The target is a DUF4428 domain-containing protein.

Target sequence: MRKVYCDYCGRQAEYVDSKVIYGKSYGMMYLCRNCMAYVGVHKGTDKPLGRLANAELRCWKKRAHAVFDPLWQRGRFRGHRNAAYGWLAQKMGLPVEQTHIGMFDVAQCRKAIHIIENETRGGSSHG

Starting antibody Fv, with the heavy and light chains each numbered sequentially: VH: QVQLVESGGGVVQPGRSLRLSCAASGFSFIFLSMHWVRQTPDRGLEWVAIIKEGGSKTFYADSVKGRFTISRDNYKNTLYLQMNSLRAEDTAVYFCAREYPFLEDDTPLDYWGQGTLVTVSS VL: DIQMTQSPSTLSASVGDRVTITCRASQSGYIIVAWYQQKPGKAPKLLIYKASNLYTGVPSRFSGSGSGTEFTLTISGLQPDDFVTYYCLQSNLRWTFGQGTKVEIK

The predicted pose of the binder on its target:
């Protein structure tokens, strides 16, 4: 049986159907009720997608997506999502296989946002 | 059963105040970000405000900022919208809505109440 | 702020038809689209999120596609209950609805 521990308090996380929190299932999760933190699992497995995330980290991930995703939606990597992540991995000094916003902690989200905002400083999407 | 039930709508004169409530049940309320969205026949759906899970942060549409206050009582599982200095253009059906949880990169609204009508007229 | 423009505003069709509704963002940025169905006197129901993901319990005749600034909702094989109003929503950190598309029986 896989054991997963909360990244904030160290207690063993519960492996539960998310319906116990949300009233409707959005999939299985590892939940720490003490820290109000959780993480989903890879499709069809009990393997956690990454570290448990509290509300703060979940917010930072959304913000990281808001600055990063435009780079491959219409910016310099338009249409090439994998190239955009390759570029980000290089800038952050991370292996490509570990460079997905879903895997980031708060520090990594902040670093990614800082890098991307500096890269786009003075270079608005203005035509 | 996830359920959201709005109340507190009615007819009020311009410049007056009204407080809407949304009773939530069937889920752990404190874990969810909650929204107010309003609708009129001529302007359609318009997002009004959000209060983040736990109650840590709030954000407002420019059209209501400074006049409306979103709040929550996590003990009573109730969402509120305090509407001050009401104007005719605030006439609408007001829905409370629950943000789709468990998404990393998106925040759609997947459960909605049935709405409560606010009419602002002299 | 980003405006979401839906087209057409009204669409006439028959049961069994395939219809497409388009939603366009006014500017570039982080755009993620959800689609909603609304029956008269009822709250909106989520159909599609993240442009193309079918919400649980929604019939497979509904599909979504698109990226960048242009997004579509397709209904394949219209049913009697589908002659209602549809809205797109830009849902990334800001919530901006399109003006709606009413699907009417021909």
């Amino acid at each position: 049986m896989r054991k997963v521990y909360c990244d904030y308090c160290g207690r063993q996380a519960e492996y539960v159907d998310s319906k116990v929190i949300y009233g409707k299932s959005y999939g299985m999760m590892y939940l720490c009720r003490n820290c109000m933190a959780y993480v989903g699992v890879h499709k069809g497995t009990d393997k956690p997608l990454g570290r448990l995330a509290n509300a703060e980290l979940r917010c930072w991930k959304k913000r990281a997506h808001a600055v990063f995703d435009p780079l491959w939606q219409r910016g310099r990597f338009r249409g090439h999502r994998n190239a955009a992540y390759g570029w980000l991995a290089q800038k952050m000094g991370l292996p490509v296989e570990q460079t997905h916003i879903g895997m980031f902690d708060v520090a990594q989200c902040r670093k990614a946002i800082h890098i991307i905002e500096n890269e786009t400083r003075g270079g608005s999407s203005h035509g | 059963q996830v359920q959201l039930v709005e109340s507190g709508g009615g007819v009020v004169q311009p410049g007056r105040s009204l407080r809407l409530s949304c009773a939530a049940s069937g889920f752990s309320f404190i874990f969810l970000s909650m929204h107010w969205v309003r609708q009129t026949p001529d302007r359609g759906l318009e997002w009004v405000a959000i209060i983040k899970e736990g109650g840590s942060k709030t954000f407002y549409a420019d059209s209501v900022k400074g006049r409306f206050t979103i709040s929550r009582d996590n003990y009573k599982n109730t969402l509120y919208l305090q509407m001050n200095s009401l104007r005719a253009e605030d006439t609408a059906v007001y829905f409370c809505a629950r943000e789709y949880p468990f998404l990393e990169d998106d925040t759609p609204l997947d459960y909605w109440g049935q709405g409560t009508l606010v009419t602002v007229s002299s | 702020d980003i405006q979401m423009t839906q087209s057409p505003s009204t669409l006439s069709a028959s049961v069994g038809d395939r219809v497409t509704i388009t939603c366009r963002a006014s500017q570039s940025g982080y755009i993620i689209v959800a689609w909603y169905q609304q029956k008269p006197g009822k709250a909106p129901k989520l159909l599609i999120y993240k442009a193309s993901n079918l919400y649980t319990g929604v019939p497979s005749r509904f599909s979504g596609s698109g990226s960048g600034t242009e997004f579509t909702l397709t209904i394949s094989g219209l049913q009697p209950d589908d002659f209602v109003t549809y809205y797109c929503l830009q849902s990334n950190l800001r919530w901006t609805f399109g003006q709606g598309t009413k699907v009417e029986i021909k």

Every structure and outcome here is computed, so each verdict reflects a predicted interface rather than a measurement.

The first step puts leucine in place of heavy Gly26 and glycine in place of heavy Phe102, and predicted affinity falls sharply. In CDR-H3, the phenylalanine ring rests against target Tyr22, Tyr26, Gly27, Met29, Tyr38, Val39 and Gly40, whereas glycine holds none of them. Position 26, in CDR-H1, only grazes the target either way, so the missing ring is the likelier cause. The starting design remains the current lead.

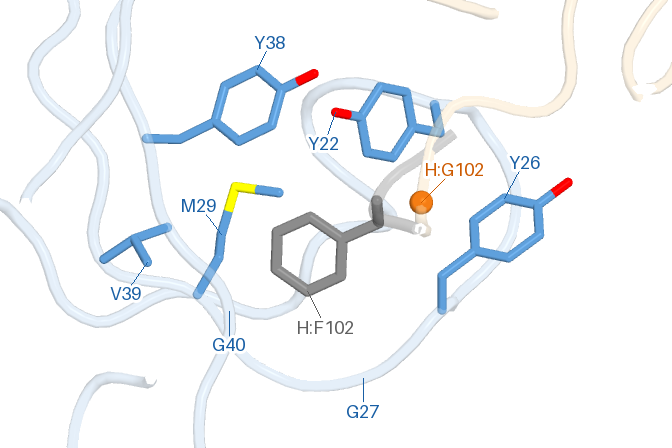
Glycine in place of heavy Phe102 near target Tyr22, Tyr26 and Tyr38, with the old side chain gray, the new orange and target residues blue. Each close-up shows one of several predicted models, with close polar atoms joined by dashes; the text goes by what most predictions agree on, which may be fewer bonds.

With tyrosine in place of heavy Ser28 and arginine in place of heavy Tyr111, the design is predicted to bind much more weakly. Tyr28 keeps the backbone hydrogen bond between CDR-H1 and target Ile21. Arg111, in CDR-H3, gives up the old ring's contact with target Lys24, and light Tyr55 loses its hydrogen bond to that lysine. A positive charge may be unwelcome there, though either change could be responsible.

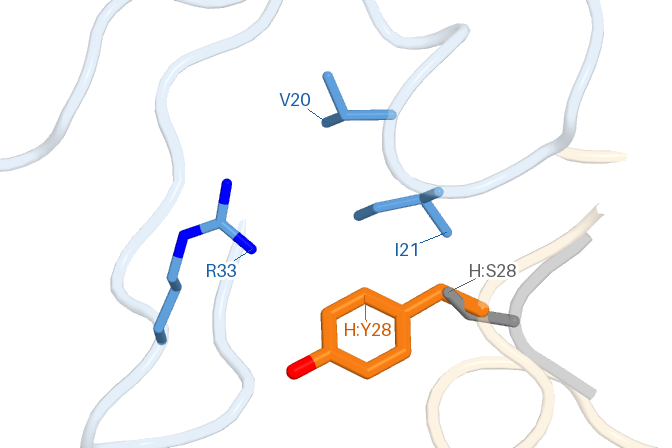
Tyrosine in place of heavy Ser28, beside target Val20, Ile21 and Arg33.

Next come methionine in place of heavy Phe27 and asparagine in place of heavy Leu32, a pair disfavored by the calculation. Both CDR-H1 positions still touch target Tyr22. A flexible chain and a polar amide may simply cover that aromatic ring less well than the original hydrophobic pair.

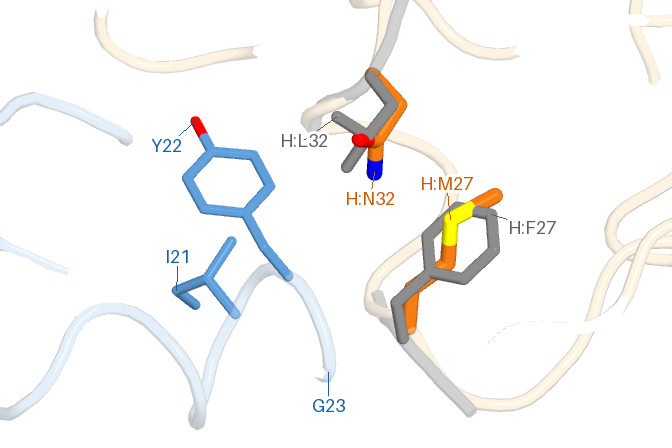
Methionine in place of heavy Phe27 and asparagine in place of heavy Leu32, around target Tyr22.

Aspartate in place of heavy Glu104 lowers predicted affinity. The CDR-H3 glutamate lies against target Lys61 and His65 and hydrogen bonds to the histidine. Aspartate still touches His65 but loses the other interactions. It has the same charge and one less methylene, which suggests that reach matters in this loop arrangement.

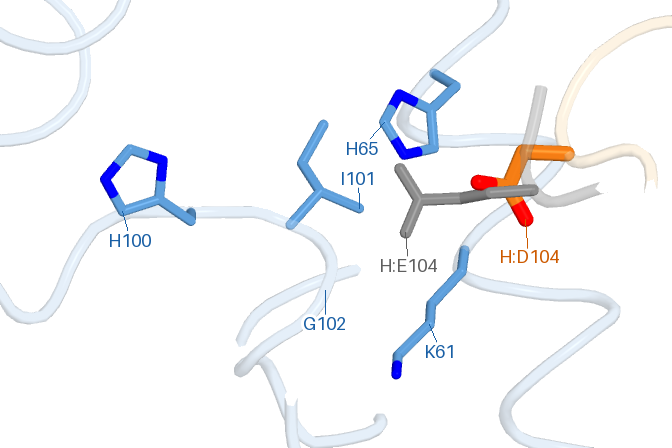
Aspartate in place of heavy Glu104, near target Lys61 and His65.

Leucine in place of heavy Ser28 is strongly disfavored by the calculation. It preserves the backbone bond to target Ile21 and even adds contact with target Val20, so its immediate surroundings do not explain the drop. Farther away, heavy Arg98 and Pro101 let go of target Tyr26, hinting that bulk here disturbs how CDR-H3 sits.

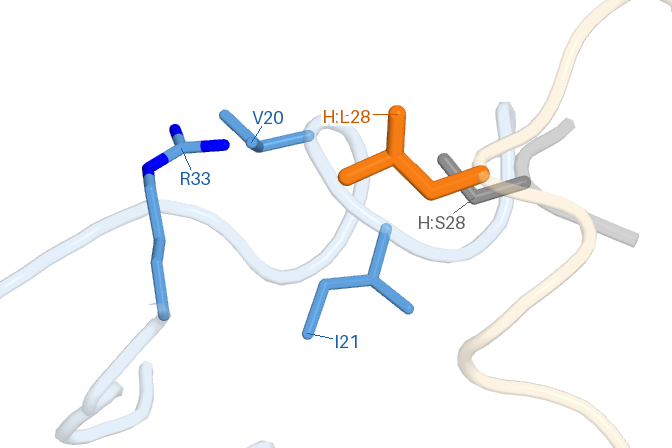
Leucine in place of heavy Ser28, beside target Val20 and Ile21.

Predicted affinity falls steeply with tryptophan in place of heavy Glu99. The glutamate has no lasting target contact, while the indole reaches target Lys62. However, heavy Pro101 leaves target Tyr22 and Tyr26, and heavy Arg98 loses its hydrogen bond to the latter. The large ring seems to gain its contact at the expense of its CDR-H3 neighbors.

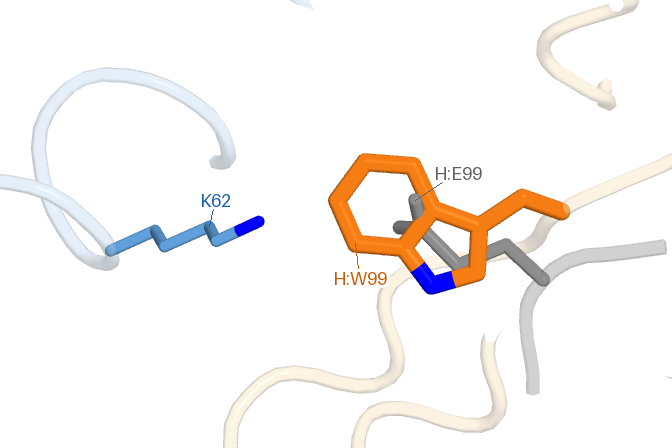
Tryptophan in place of heavy Glu99, with target Lys62.

Alanine in place of heavy Ser28, together with threonine in place of heavy Phe102, gives a design predicted to bind more weakly. Alanine retains serine's contacts with target Ile21. Threonine, like glycine earlier, finds no stable partner, and the antibody shifts on the target. This again suggests that a small side chain cannot stand in for the ring at 102.

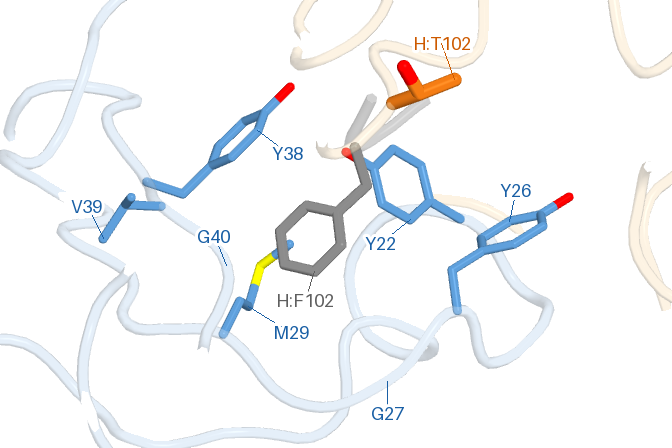
Threonine in place of heavy Phe102, near target Tyr22, Tyr26, Met29 and Tyr38.

The following step tries valine in place of heavy Asp106 and aspartate in place of light Ser28, and predicted affinity falls. The original residues, in CDR-H3 and CDR-L1, only brush target Lys62 and Arg74 respectively, and neither replacement engages the target. Removing an acid near the lysine may hurt, but such faint contacts explain little.

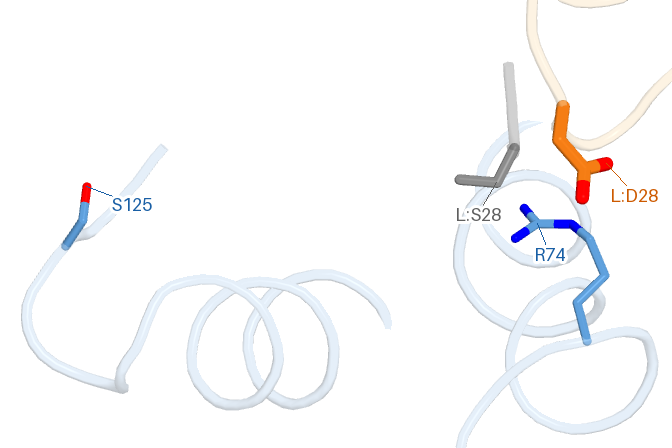
Aspartate in place of light Ser28, with target Arg74 and Ser125.

Serine in place of heavy Phe31 and phenylalanine in place of light Tyr30 are together heavily disfavored by the calculation. Phe31 covers a hydrophobic patch of target Ile21, Leu31 and Met36, which a small polar serine is poorly suited to bury. The binding orientation changes, and light residue 30 moves from target His65, Ala66 and Pro70 to Gln73. Uncovering the patch is a plausible cause, although it is not tested alone.

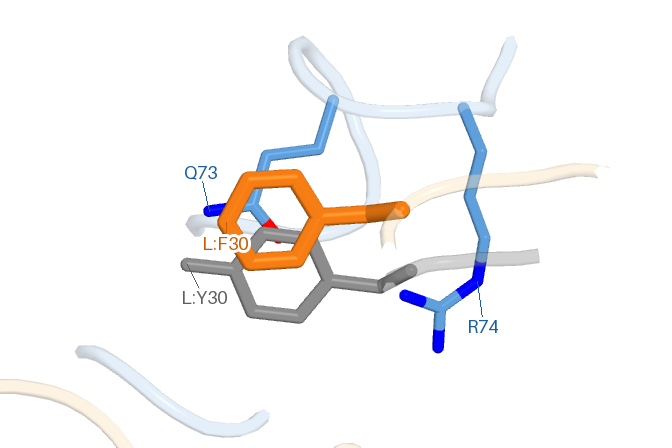
Phenylalanine in place of light Tyr30, near target Gln73 and Arg74, with the old binder overlaid on the new pose.

With valine in place of heavy Tyr100 and tyrosine in place of light Asn92, predicted affinity rises. The compact valine maintains contact with target Tyr26, which heavy Leu103 now also touches. In CDR-L3, the tyrosine settles against target Ala66, a helix residue that asparagine hardly reaches. Heavy Thr107 gains a hydrogen bond to target Lys62, while heavy Glu104 releases target Lys61 and His65. Either change may supply the benefit, and both pass into the current lead.

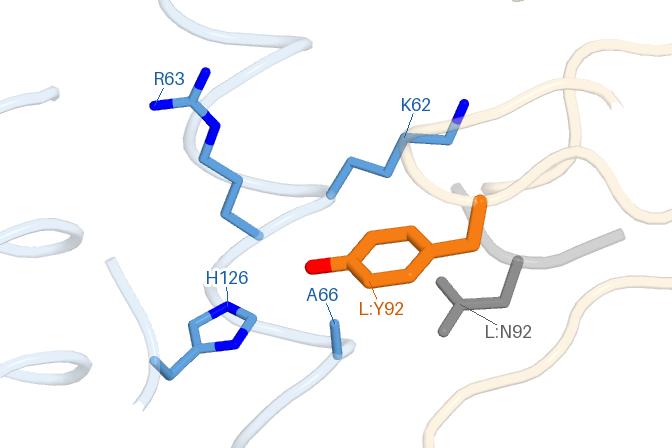
Tyrosine in place of light Asn92, beside target Lys62, Arg63 and Ala66.

Glutamine in place of heavy Glu53 and lysine in place of heavy Val100 weaken predicted binding. In CDR-H2, the salt bridge to target Arg58 becomes a hydrogen bond from a neutral amide. Lysine still touches target Tyr26, but heavy Phe102 withdraws from target Tyr22, Met29 and Tyr38. Both the lost charge pairing and the altered loop packing could contribute.

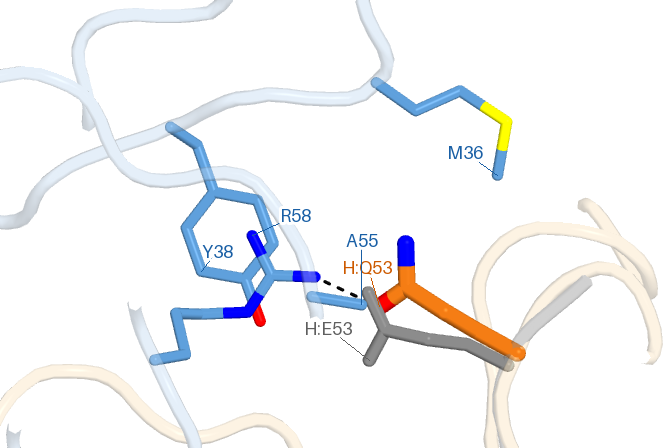
Glutamine in place of heavy Glu53, near target Ala55 and Arg58.

Serine in place of heavy Gly26, paired with aspartate in place of light Tyr30, leaves predicted affinity about the same. Serine stays at the fringe of the interface. The aspartate trades target Ala66 and Pro70 for Val67 and forms a salt bridge with target Arg121, but it also approaches target Glu117. Attraction and repulsion may roughly cancel, and neither change is kept.

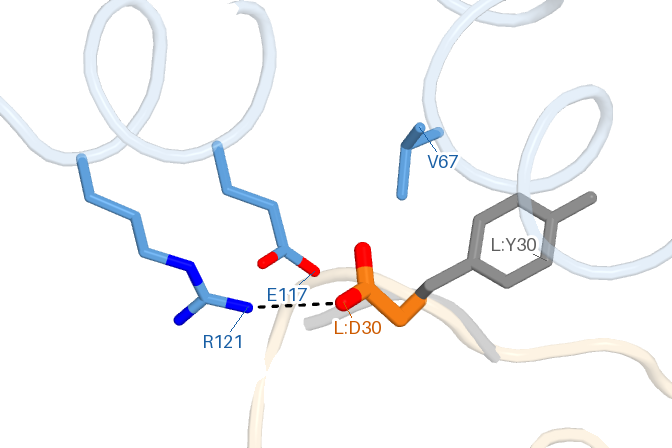
Aspartate in place of light Tyr30, near target Val67, Glu117 and Arg121, with the old binder overlaid on the new pose.

Given glycine in place of heavy Pro101 and aspartate in place of heavy Glu104, the antibody is predicted to bind more tightly. Proline's contact with target Tyr22 gives way to a backbone hydrogen bond to target Tyr38, while heavy Arg98 and Val100 close against Tyr22. Glycine offers flexibility and a backbone NH that proline lacks, which may help the loop settle. Asp104 was unfavorable on its own earlier, but here the glutamate has no persistent contact left to lose. Both changes join the current lead.

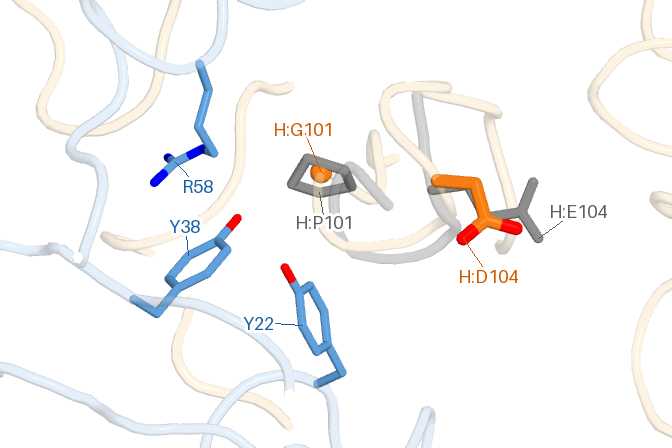
Glycine in place of heavy Pro101 and aspartate in place of heavy Glu104, with target Tyr22, Tyr38 and Arg58.

Proline in place of heavy Ile30 and histidine in place of light Tyr30 make little difference to the calculation. Proline loosens the contact with target Met36. Histidine stays on target Ala66 and exchanges His65 and Pro70 for Val67 and Glu117. New hydrogen bonds elsewhere, including one from heavy Gly101 to target Tyr22, may offset any loss. The current lead is unchanged.

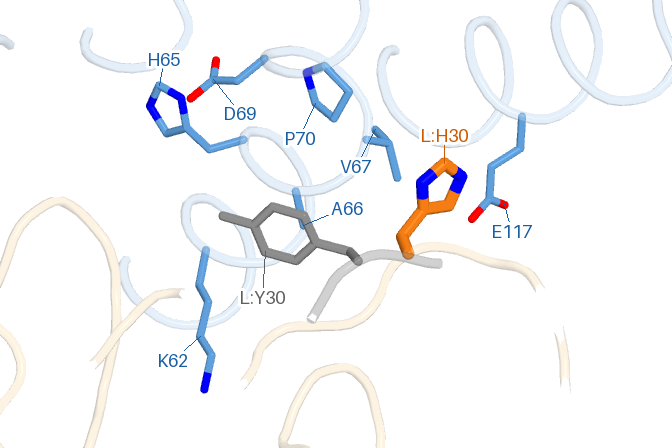
Histidine in place of light Tyr30, near target Ala66, Val67 and Glu117.

Glutamate in place of heavy Lys52 makes predicted affinity fall. The CDR-H2 lysine has no regular partner on the target, whereas glutamate touches target Cys59 without gaining a salt bridge. Meanwhile heavy Phe31 parts from target Leu31, and light Tyr30 from target His65, so the cost of reversing this charge may be indirect.

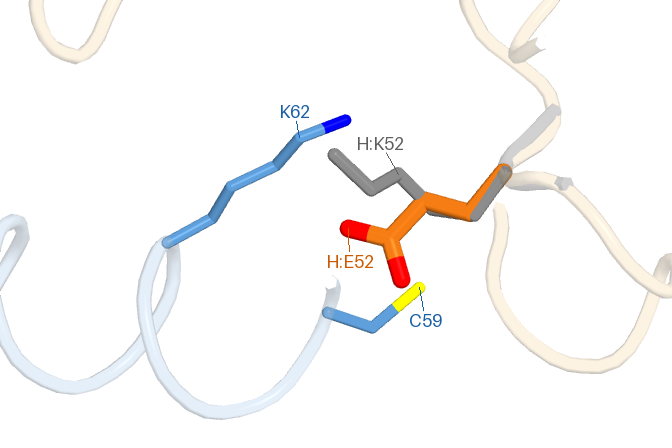
Glutamate in place of heavy Lys52, near target Cys59 and Lys62, with the old binder overlaid on the new pose.

Tyrosine in place of heavy Phe27 and phenylalanine in place of heavy Val100 produce a large fall in predicted affinity. Tyr27 still meets target Tyr22. Phe100 retains target Tyr26 but loses valine's contact with Tyr22, and heavy Phe102 comes off target Ser18 and Tyr38. A ring at 100 may crowd the loop, though the added hydroxyl at 27 could also be costly.

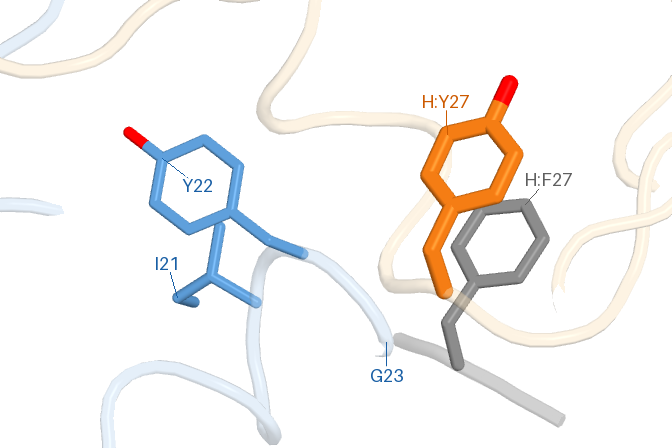
Tyrosine in place of heavy Phe27, beside target Ile21, Tyr22 and Gly23.

Tryptophan in place of heavy Phe102 is favored by the calculation. The phenylalanine lies among target Ser18, Tyr22, Tyr26, Met29, Tyr38 and Gly40. Tryptophan instead lies along target Arg58, Lys61, Lys62 and His65, while its backbone hydrogen bonds to Tyr22. A broad indole probably suits the long aliphatic stems and positive charges on this helix. Heavy Asp106 also gains a salt bridge to target Lys62, although light Tyr30 leaves target His65 and Ala66. The change is carried forward.

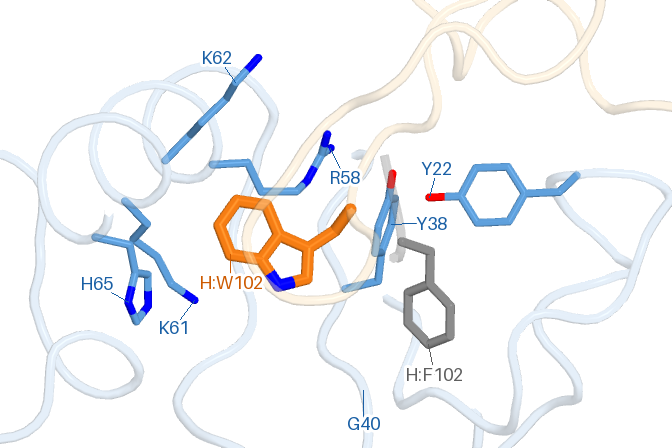
Tryptophan in place of heavy Phe102, with target Tyr22, Arg58, Lys61, Lys62 and His65.

The best design overall carries heavy Val100, Gly101, Trp102 and Asp104 together with light Tyr92. It is predicted to bind far more tightly than the starting antibody, and its interface is modelled with confidence.

Final sequence: VH: QVQLVESGGGVVQPGRSLRLSCAASGFSFIFLSMHWVRQTPDRGLEWVAIIKEGGSKTFYADSVKGRFTISRDNYKNTLYLQMNSLRAEDTAVYFCAREVGWLDDDTPLDYWGQGTLVTVSS VL: DIQMTQSPSTLSASVGDRVTITCRASQSGYIIVAWYQQKPGKAPKLLIYKASNLYTGVPSRFSGSGSGTEFTLTISGLQPDDFVTYYCLQSYLRWTFGQGTKVEIK

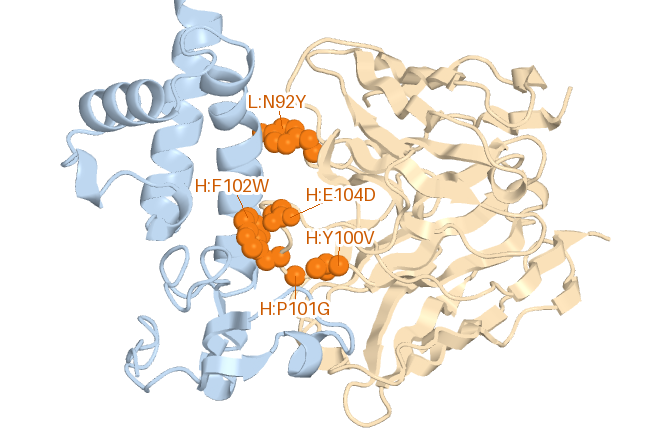
The whole final complex, with the target pale blue, the binder pale orange and side chains that differ from the start as orange spheres.

The predictions favor a binder that covers two regions of this target. The first is the hydrophobic and aromatic surface around target Ile21, Tyr22, Tyr26 and Met36. It is best served by hydrophobic residues at heavy 27, 31 and 32, and by a small serine at heavy 28, whose backbone pairs with the target's. Heavy Arg98 and Asp110 and light Tyr55 add hydrogen bonds, and heavy Tyr111 rests on target Lys24. A compact valine at heavy 100 and glycine at heavy 101 fit here too, though each arrived with another change.

The second is the helical surface from target Arg58 to Ala66. Here the calculation prefers a large aromatic at heavy 102, with tryptophan the only gain traced to a single change. Acids at heavy 53 and 106 pair with target Arg58 and Lys62, heavy Thr107 adds a hydrogen bond, and light Tyr92 covers target Arg63 and Ala66. Light position 30 appears more tolerant, finding different partners as its side chain varies.

The predictions argue against leucine at heavy 28, tryptophan at heavy 99 and glutamate at heavy 52, each of which adds a local contact while others disappear. Paired changes also caution against small residues at heavy 31 or 102, lysine or phenylalanine at heavy 100, and removing the acids that face the basic helix.